# Designing an antibody Fv against an archaeal leucine-rich repeat protein

The target is a leucine-rich repeat domain-containing protein from an Altiarchaeales archaeon, possibly just one domain of it.

Target sequence: MKTVSPDDARGLILSGKAPSGLHVEGYLYLHGCTSINSLPEGLHVGGYLYLVGCTSLKSLPEGMHVRGSLYLFKCTSLKRLPYSIHVGGSILCDPELIENLPYEDLPLYMGLKWDNQKTFDKRLEGAL

Starting Fv: VH: EVKLQESGPSLVKPSQTLSLTCSVTGDSISRRGWSWIRQFPGNRLEYMGFVSSSGLTHYNPSLKSRISITRDTSKNQYYLDLNSVTTEDTAVYYCANSPRGYWGQGTTVTVSS VL: DIELTQSPATLSVTPGNSVSISCRASQSLLRSTGKNLLFWYQQKSHESPRLLIKYASTLLSGIPSRFSGSGSGTDFTLSINSVETEDLAVYFCQQYYKLPLTFGGGTKLEIK

Folding the sequences together gives this model.
Amino acid sequence: MKTVSPDDARGLILSGKAPSGLHVEGYLYLHGCTSINSLPEGLHVGGYLYLVGCTSLKSLPEGMHVRGSLYLFKCTSLKRLPYSIHVGGSILCDPELIENLPYEDLPLYMGLKWDNQKTFDKRLEGAL
Amino acid sequence: EVKLQESGPSLVKPSQTLSLTCSVTGDSISRRGWSWIRQFPGNRLEYMGFVSSSGLTHYNPSLKSRISITRDTSKNQYYLDLNSVTTEDTAVYYCANSPRGYWGQGTTVTVSS
Amino acid sequence: DIELTQSPATLSVTPGNSVSISCRASQSLLRSTGKNLLFWYQQKSHESPRLLIKYASTLLSGIPSRFSGSGSGTDFTLSINSVETEDLAVYFCQQYYKLPLTFGGGTKLEIK
């Protein structure tokens, strides 16, 4: 398992050649990458992960690990999160992402931190 | 009216796999999350694991790799497999959606040679 | 894991008297909405648990009004005013704040 720089990781992901278990040193900036429809399984990011405006991204991979915060603003095709996701900081996203998570899946996400925690907690209470 | 009913063997030998079925009526199992919860002699309750409406699972770390929860939406059933049992796994096993107050009647499983 | 500690383990009471059962959590169960994700169950002999109270203090429909719940954060109380003989049971608290879900050790209510 080899750690790569953010620029090398970006290149691998945009070219569709990123291997499973890719480990990125530091932050990973994929802002506005509308061509990305998936990320490699087991992606590990040592810092923050910026996916703002990744409008074709339909899912996040299982086993994804982000040591910092995860930015998901304007990920308009993203409908669900993997169970095994780890985020050391907060998930920052449009409220619509939280509102669109399947109601009965919400307990799986109780351990995550959200920039709009109140929106998540209200939905969780409605599910219980 | 949602009803849950556990079924499976009442006696399992040590080192074997305990396999139980929960049959659900009155709701589709794909619409809700469902748990297995067990109760030891002396009343202590333990959450074992959960399968979400999307089919995703969570397992109590205390059970680690011994537990598997699966489902068959066409039969409206979900299942518990607990590997490598010991006498410490003797308990009453419930299927449940505990926050909604849905519990099966429980099935007693004894692990003994 | 969130530990829930109930006290007392056993409680003996004459019908008509009132009782209180304590549940203490190892961390706060209070969510950002102001709700405590703490639930109370009654379990009679040879029965499955019956949900009495959601969110620390919300009494479920069909549960006698002599039952009530109070507390916030880490300290919670189930109260039964004017205990009746049918209240003979074990009472459990349960948190739904995070996985794994955990239960208190139970309080056995005996009727004299």

The target site includes helical residues from Y103 to L108 and from Q117 to A127, with Y83, M110, G111 and L128 in loops. The binder's heavy chain (HC) and light chain (LC) are each numbered sequentially. All structures and outcomes here are computational predictions, not assay results. Each trial modifies the baseline, the best design so far.

## Trial 1: LC 33

In CDR-L1, LC T33 rests against target D121, K122 and E125 and hydrogen-bonds to E125. T to Y at position 33 is predicted to be a large loss for binding. No reliable pose emerges, so the explanation is tentative: tyrosine may be too bulky this close to the helix.

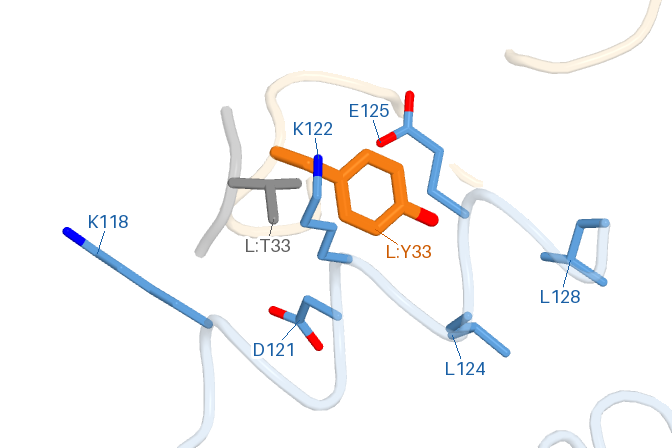
LC T to Y at position 33 near target D121, K122 and E125, with the old side chain gray, the new one orange and target residues blue. Here and below, any dashes link polar atoms that lie close in one sampled model; only those that persist from model to model count as bonds in the text.

## Trial 2: HC 100

In CDR-H3, HC R100 forms a salt bridge with target E104 and a hydrogen bond to the A127 backbone. When R to P at position 100 is modeled, the complex is destabilized. Its pose is uncertain, but proline can supply neither interaction and may distort the loop.

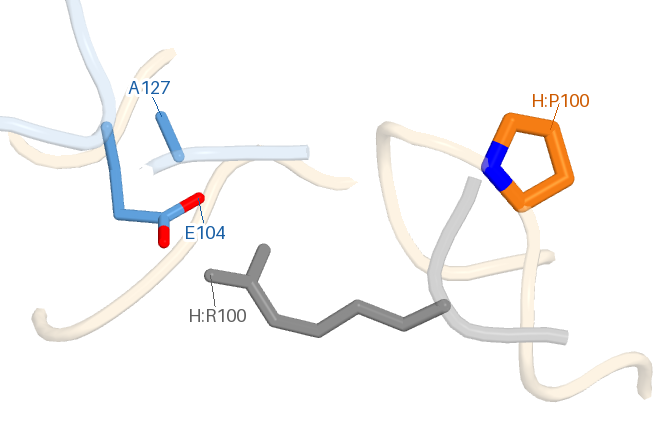
HC R to P at position 100, overlaid on the earlier design's pose, with target E104 and A127.

## Trial 3: HC 32 and 99

Consider HC R to P at position 32 with HC P to S at position 99. R32, in CDR-H1, forms a salt bridge with target E104, while P99, in CDR-H3, contacts target L128. Predicted affinity rises, and this pair enters the baseline.

HC P32 nestles against target Y103, E104, P107 and A127, and HC S99 still meets L128. HC S53 shifts its side-chain hydrogen bond from target D105 to E104. Broader packing may outweigh the lost salt bridge, though neither substitution is tested alone.

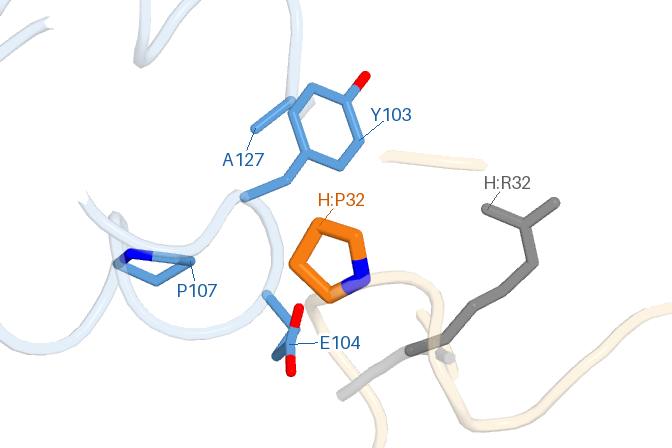
HC R to P at position 32, with target Y103, E104, P107 and A127.

## Trial 4: HC 50

In CDR-H2, HC F50 lies against target P107 and L108. The F to W change at position 50 is predicted to be about neutral for binding, and the baseline keeps F50. Tryptophan retains both contacts and reaches target E104, suggesting that either aromatic ring covers this nonpolar patch adequately.

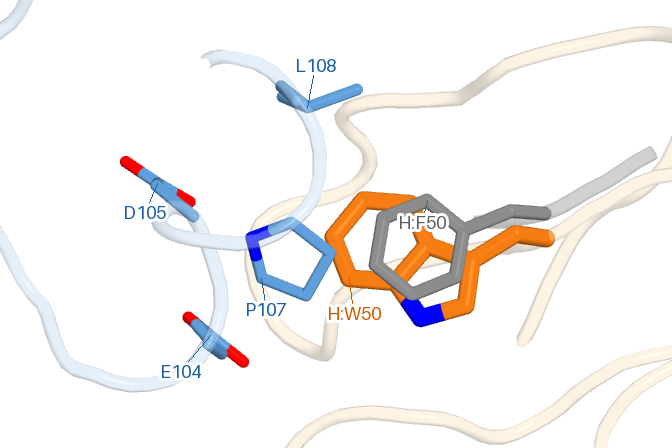
HC F to W at position 50, with target E104, D105, P107 and L108.

## Trial 5: HC 50 and 100

Modeled here are HC F to T at position 50 and HC R to T at position 100. F50 covers target P107 and L108, while R100 now contacts L128 and hydrogen-bonds to the A127 backbone. The pair appears to impair predicted binding. HC T50 only grazes L108, and HC T100 makes no consistent contact. Threonine is probably too short at one or both positions.

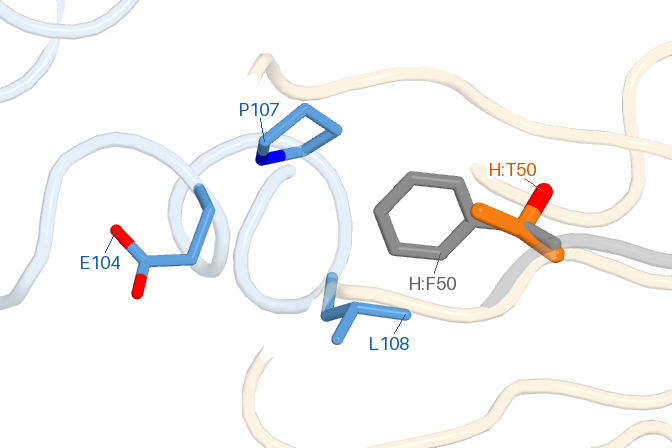
HC F to T at position 50, with target E104, P107 and L108.

## Trial 6: HC 99

HC S99 sits against target L128. S to N at position 99 is a predicted loss for binding. Asparagine still reaches L128, but HC P32 loses target P107 and A127. The larger amide may disturb the neighboring loop's fit.

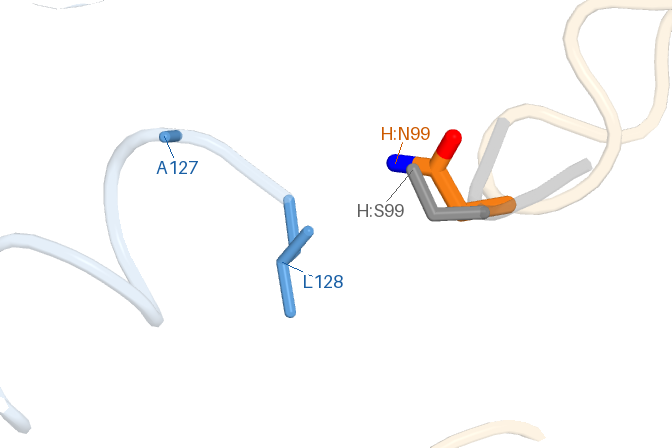
HC S to N at position 99, with target A127 and L128.

## Trial 7: HC 30 and LC 96

HC S30, in CDR-H1, skims target E104, and LC Y96, in CDR-L3, lies across target M110 and L128. When HC S to L at position 30 and LC Y to P at position 96 are modeled, the complex is greatly destabilized. HC L30 finds no steady partner, and LC P96 keeps L128 but loses M110. Removing the aromatic ring is a plausible cause, though the effects cannot be separated.

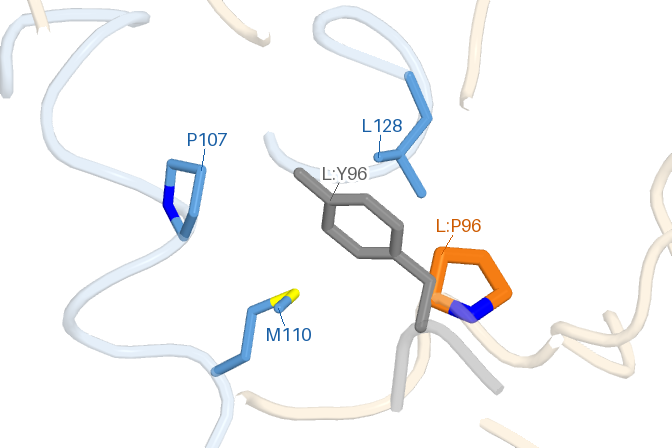
LC Y to P at position 96, with target P107, M110 and L128.

## Trial 8: HC 50 and LC 96

Consider HC F to D at position 50 with LC Y to R at position 96. The original rings cover target P107 and L108, and M110 and L128, respectively. Predicted affinity falls sharply, and the complex cannot be placed with confidence. Charged groups probably suit these nonpolar surfaces poorly, since burying them sheds favorable interactions with water.

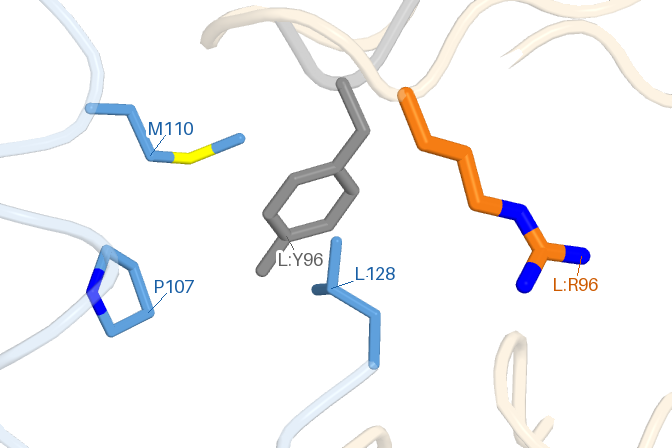
LC Y to R at position 96, with target P107, M110 and L128.

## Trial 9: LC 31

In CDR-L1, LC R31 contacts target M110, hydrogen-bonds to its backbone and forms a salt bridge with D121. The R to F change at position 31 hurts predicted binding severely. Phenylalanine lies against target D121, L124 and E125 but makes neither polar interaction. Packing alone seems unable to replace them.

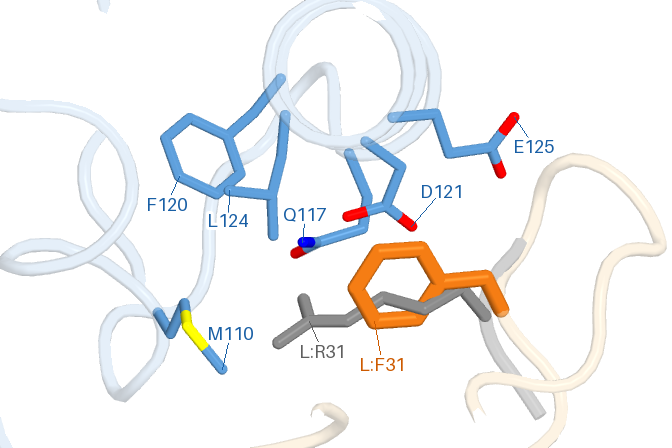
LC R to F at position 31, with target M110, D121, L124 and E125.

## Trial 10: HC 32 and 50

This model combines HC P to K at position 32 with HC F to N at position 50. P32 touches target Y103, E104, P107 and A127, and F50 touches P107 and L108. Binding is predicted to weaken. HC K32 retains only E104, and HC N50 has no stable contact. HC R100 regains its salt bridge with E104, which apparently cannot offset the lost packing.

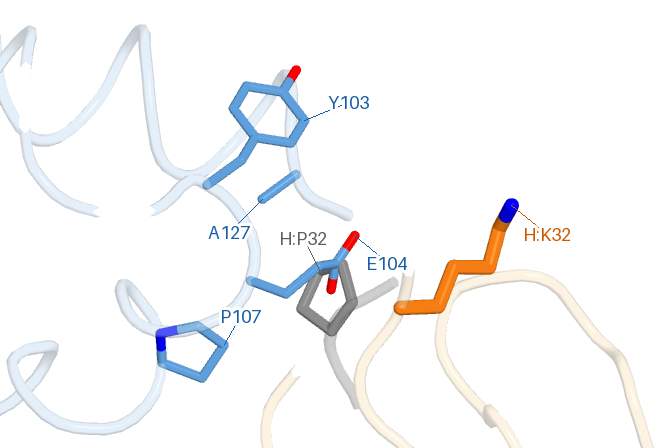
HC P to K at position 32, with target Y103, E104, P107 and A127.

## Trial 11: HC 53

In CDR-H2, HC S53 hydrogen-bonds to target E104. S to G at position 53 is a predicted gain for binding and joins the baseline. Glycine hardly meets E104, and several other contacts disappear, although the HC T57 backbone gains a hydrogen bond to target Y83. The contacts do not clearly explain the gain; glycine may let the loop settle more comfortably.

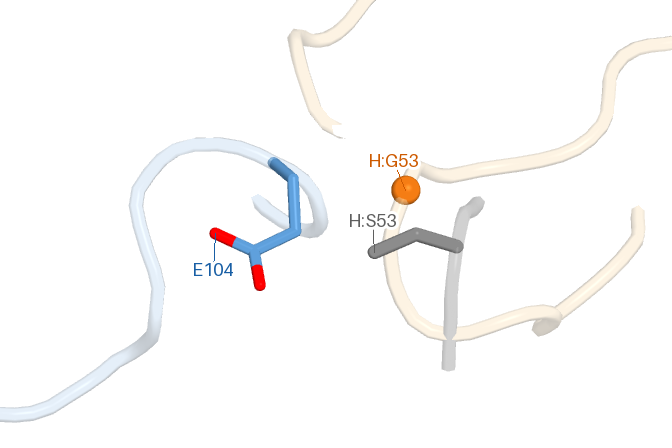
HC S to G at position 53, with target E104.

## Trial 12: HC 53 and LC 101

HC G53 brushes target E104, and LC L101, in CDR-L3, brushes target M110. When HC G to D at position 53 and LC L to E at position 101 are modeled, the complex is destabilized. HC D53 puts negative charge beside E104, HC P32 loses target E104, P107 and A127, and LC E101 makes no lasting contact. Repulsion probably contributes, though either substitution could be responsible.

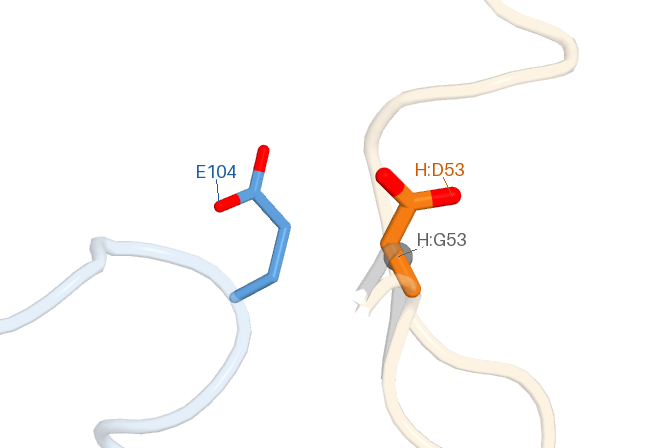
HC G to D at position 53, with target E104.

## Trial 13: HC 31

Consider HC R to K at position 31, where the CDR-H1 arginine only grazes target E104. Predicted affinity is essentially unchanged, so the baseline keeps R31. Lysine is equally peripheral and preserves the charge, which likely explains the tolerance.

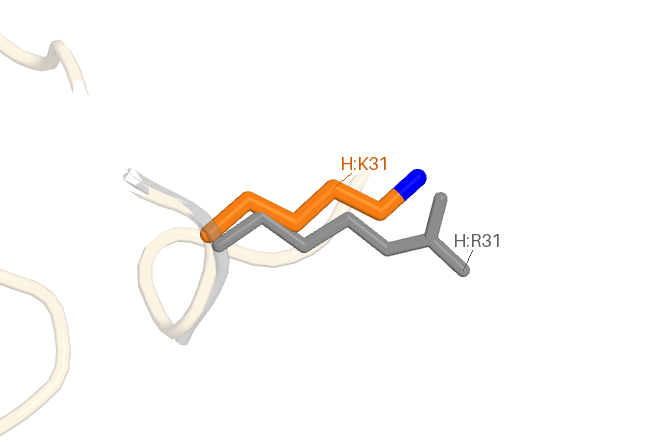
HC R to K at position 31, with no target residue near enough to draw.

## Trial 14: HC 56 and LC 99

HC L56, in CDR-H2, contacts target Y83 and L108, while LC L99, in CDR-L3, contacts L108 and M110. Changing HC L to G at position 56 and LC L to F at position 99 helps predicted binding, and both enter the baseline.

LC F99 spans target P107, L108 and M110. HC G56 makes little contact, and HC S54 replaces T57 in forming a backbone hydrogen bond to target Y83. The ring may fill space better as the heavy-chain loop adjusts, but the credit belongs to the pair.

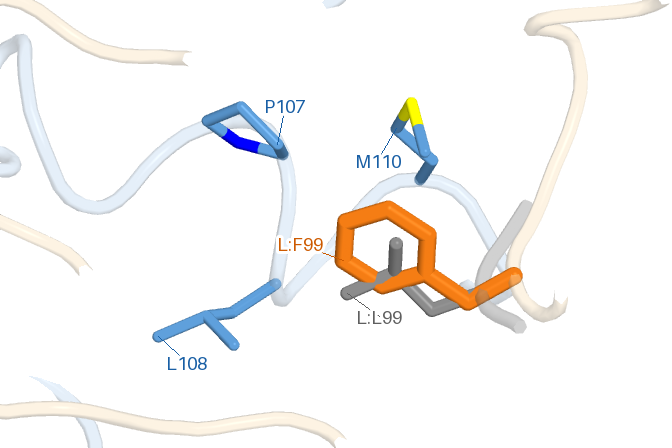
LC L to F at position 99, with target P107, L108 and M110.

## Trial 15: LC 33 and 99

Modeled here are LC T to V at position 33 and LC F to M at position 99. T33 touches target D121 and K122 and hydrogen-bonds to E125, while F99 spans P107, L108 and M110. The pair appears to impair predicted binding, so the baseline stands. LC V33 loses E125 and LC M99 loses L108, although LC K35 gains a salt bridge with E125. The missing hydroxyl, the missing ring or both may matter.

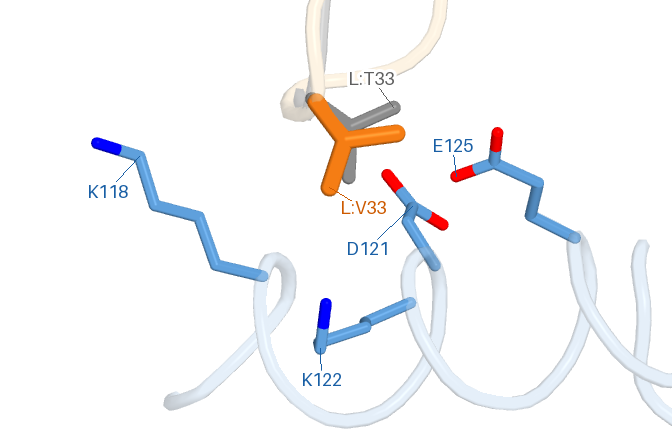
LC T to V at position 33, with target K118, D121, K122 and E125.

## The resulting design

The best design comes from trial 14 and carries HC P32, G53, G56 and S99 with LC F99. It is predicted to bind far better than the starting Fv, with a confidently modeled interface.

Final Fv: VH: EVKLQESGPSLVKPSQTLSLTCSVTGDSISRPGWSWIRQFPGNRLEYMGFVSGSGGTHYNPSLKSRISITRDTSKNQYYLDLNSVTTEDTAVYYCANSSRGYWGQGTTVTVSS VL: DIELTQSPATLSVTPGNSVSISCRASQSLLRSTGKNLLFWYQQKSHESPRLLIKYASTLLSGIPSRFSGSGSGTDFTLSINSVETEDLAVYFCQQYYKFPLTFGGGTKLEIK

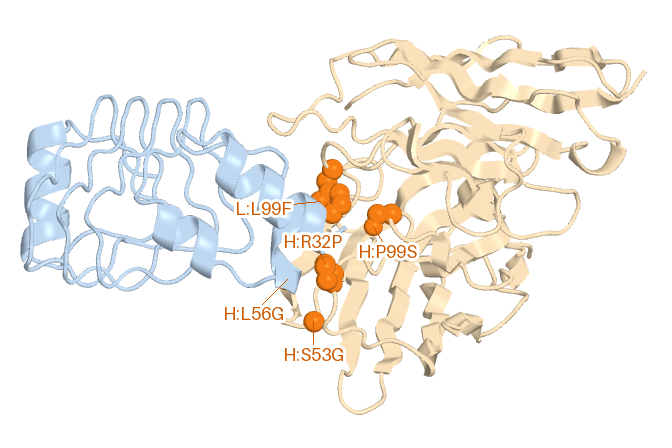
The final complex, with the target pale blue, the binder pale orange and side chains that differ from the start as orange spheres.

## What this target wants from a binder

The predictions favor aromatic coverage of target P107, L108, M110 and L128, supplied by HC F50 (or tryptophan), LC Y96 and LC F99. They also favor compact residues nearby: proline at HC 32, serine at HC 99 and glycine at HC 53 and 56. Support for several of these choices comes only from paired substitutions.

Around this patch, the favored contacts are polar. LC R31 and S32 engage target D121, the small hydroxyl-bearing LC T33 engages E125, HC S52 and S54 engage D105, and HC R100 reaches the A127 backbone.

The predictions argue against small or charged replacements for the aromatic rings, against aromatics at LC 31 or 33, and against losing HC R100. Negative charge beside target E104 also looks unfavorable, although a salt bridge to that residue appears dispensable.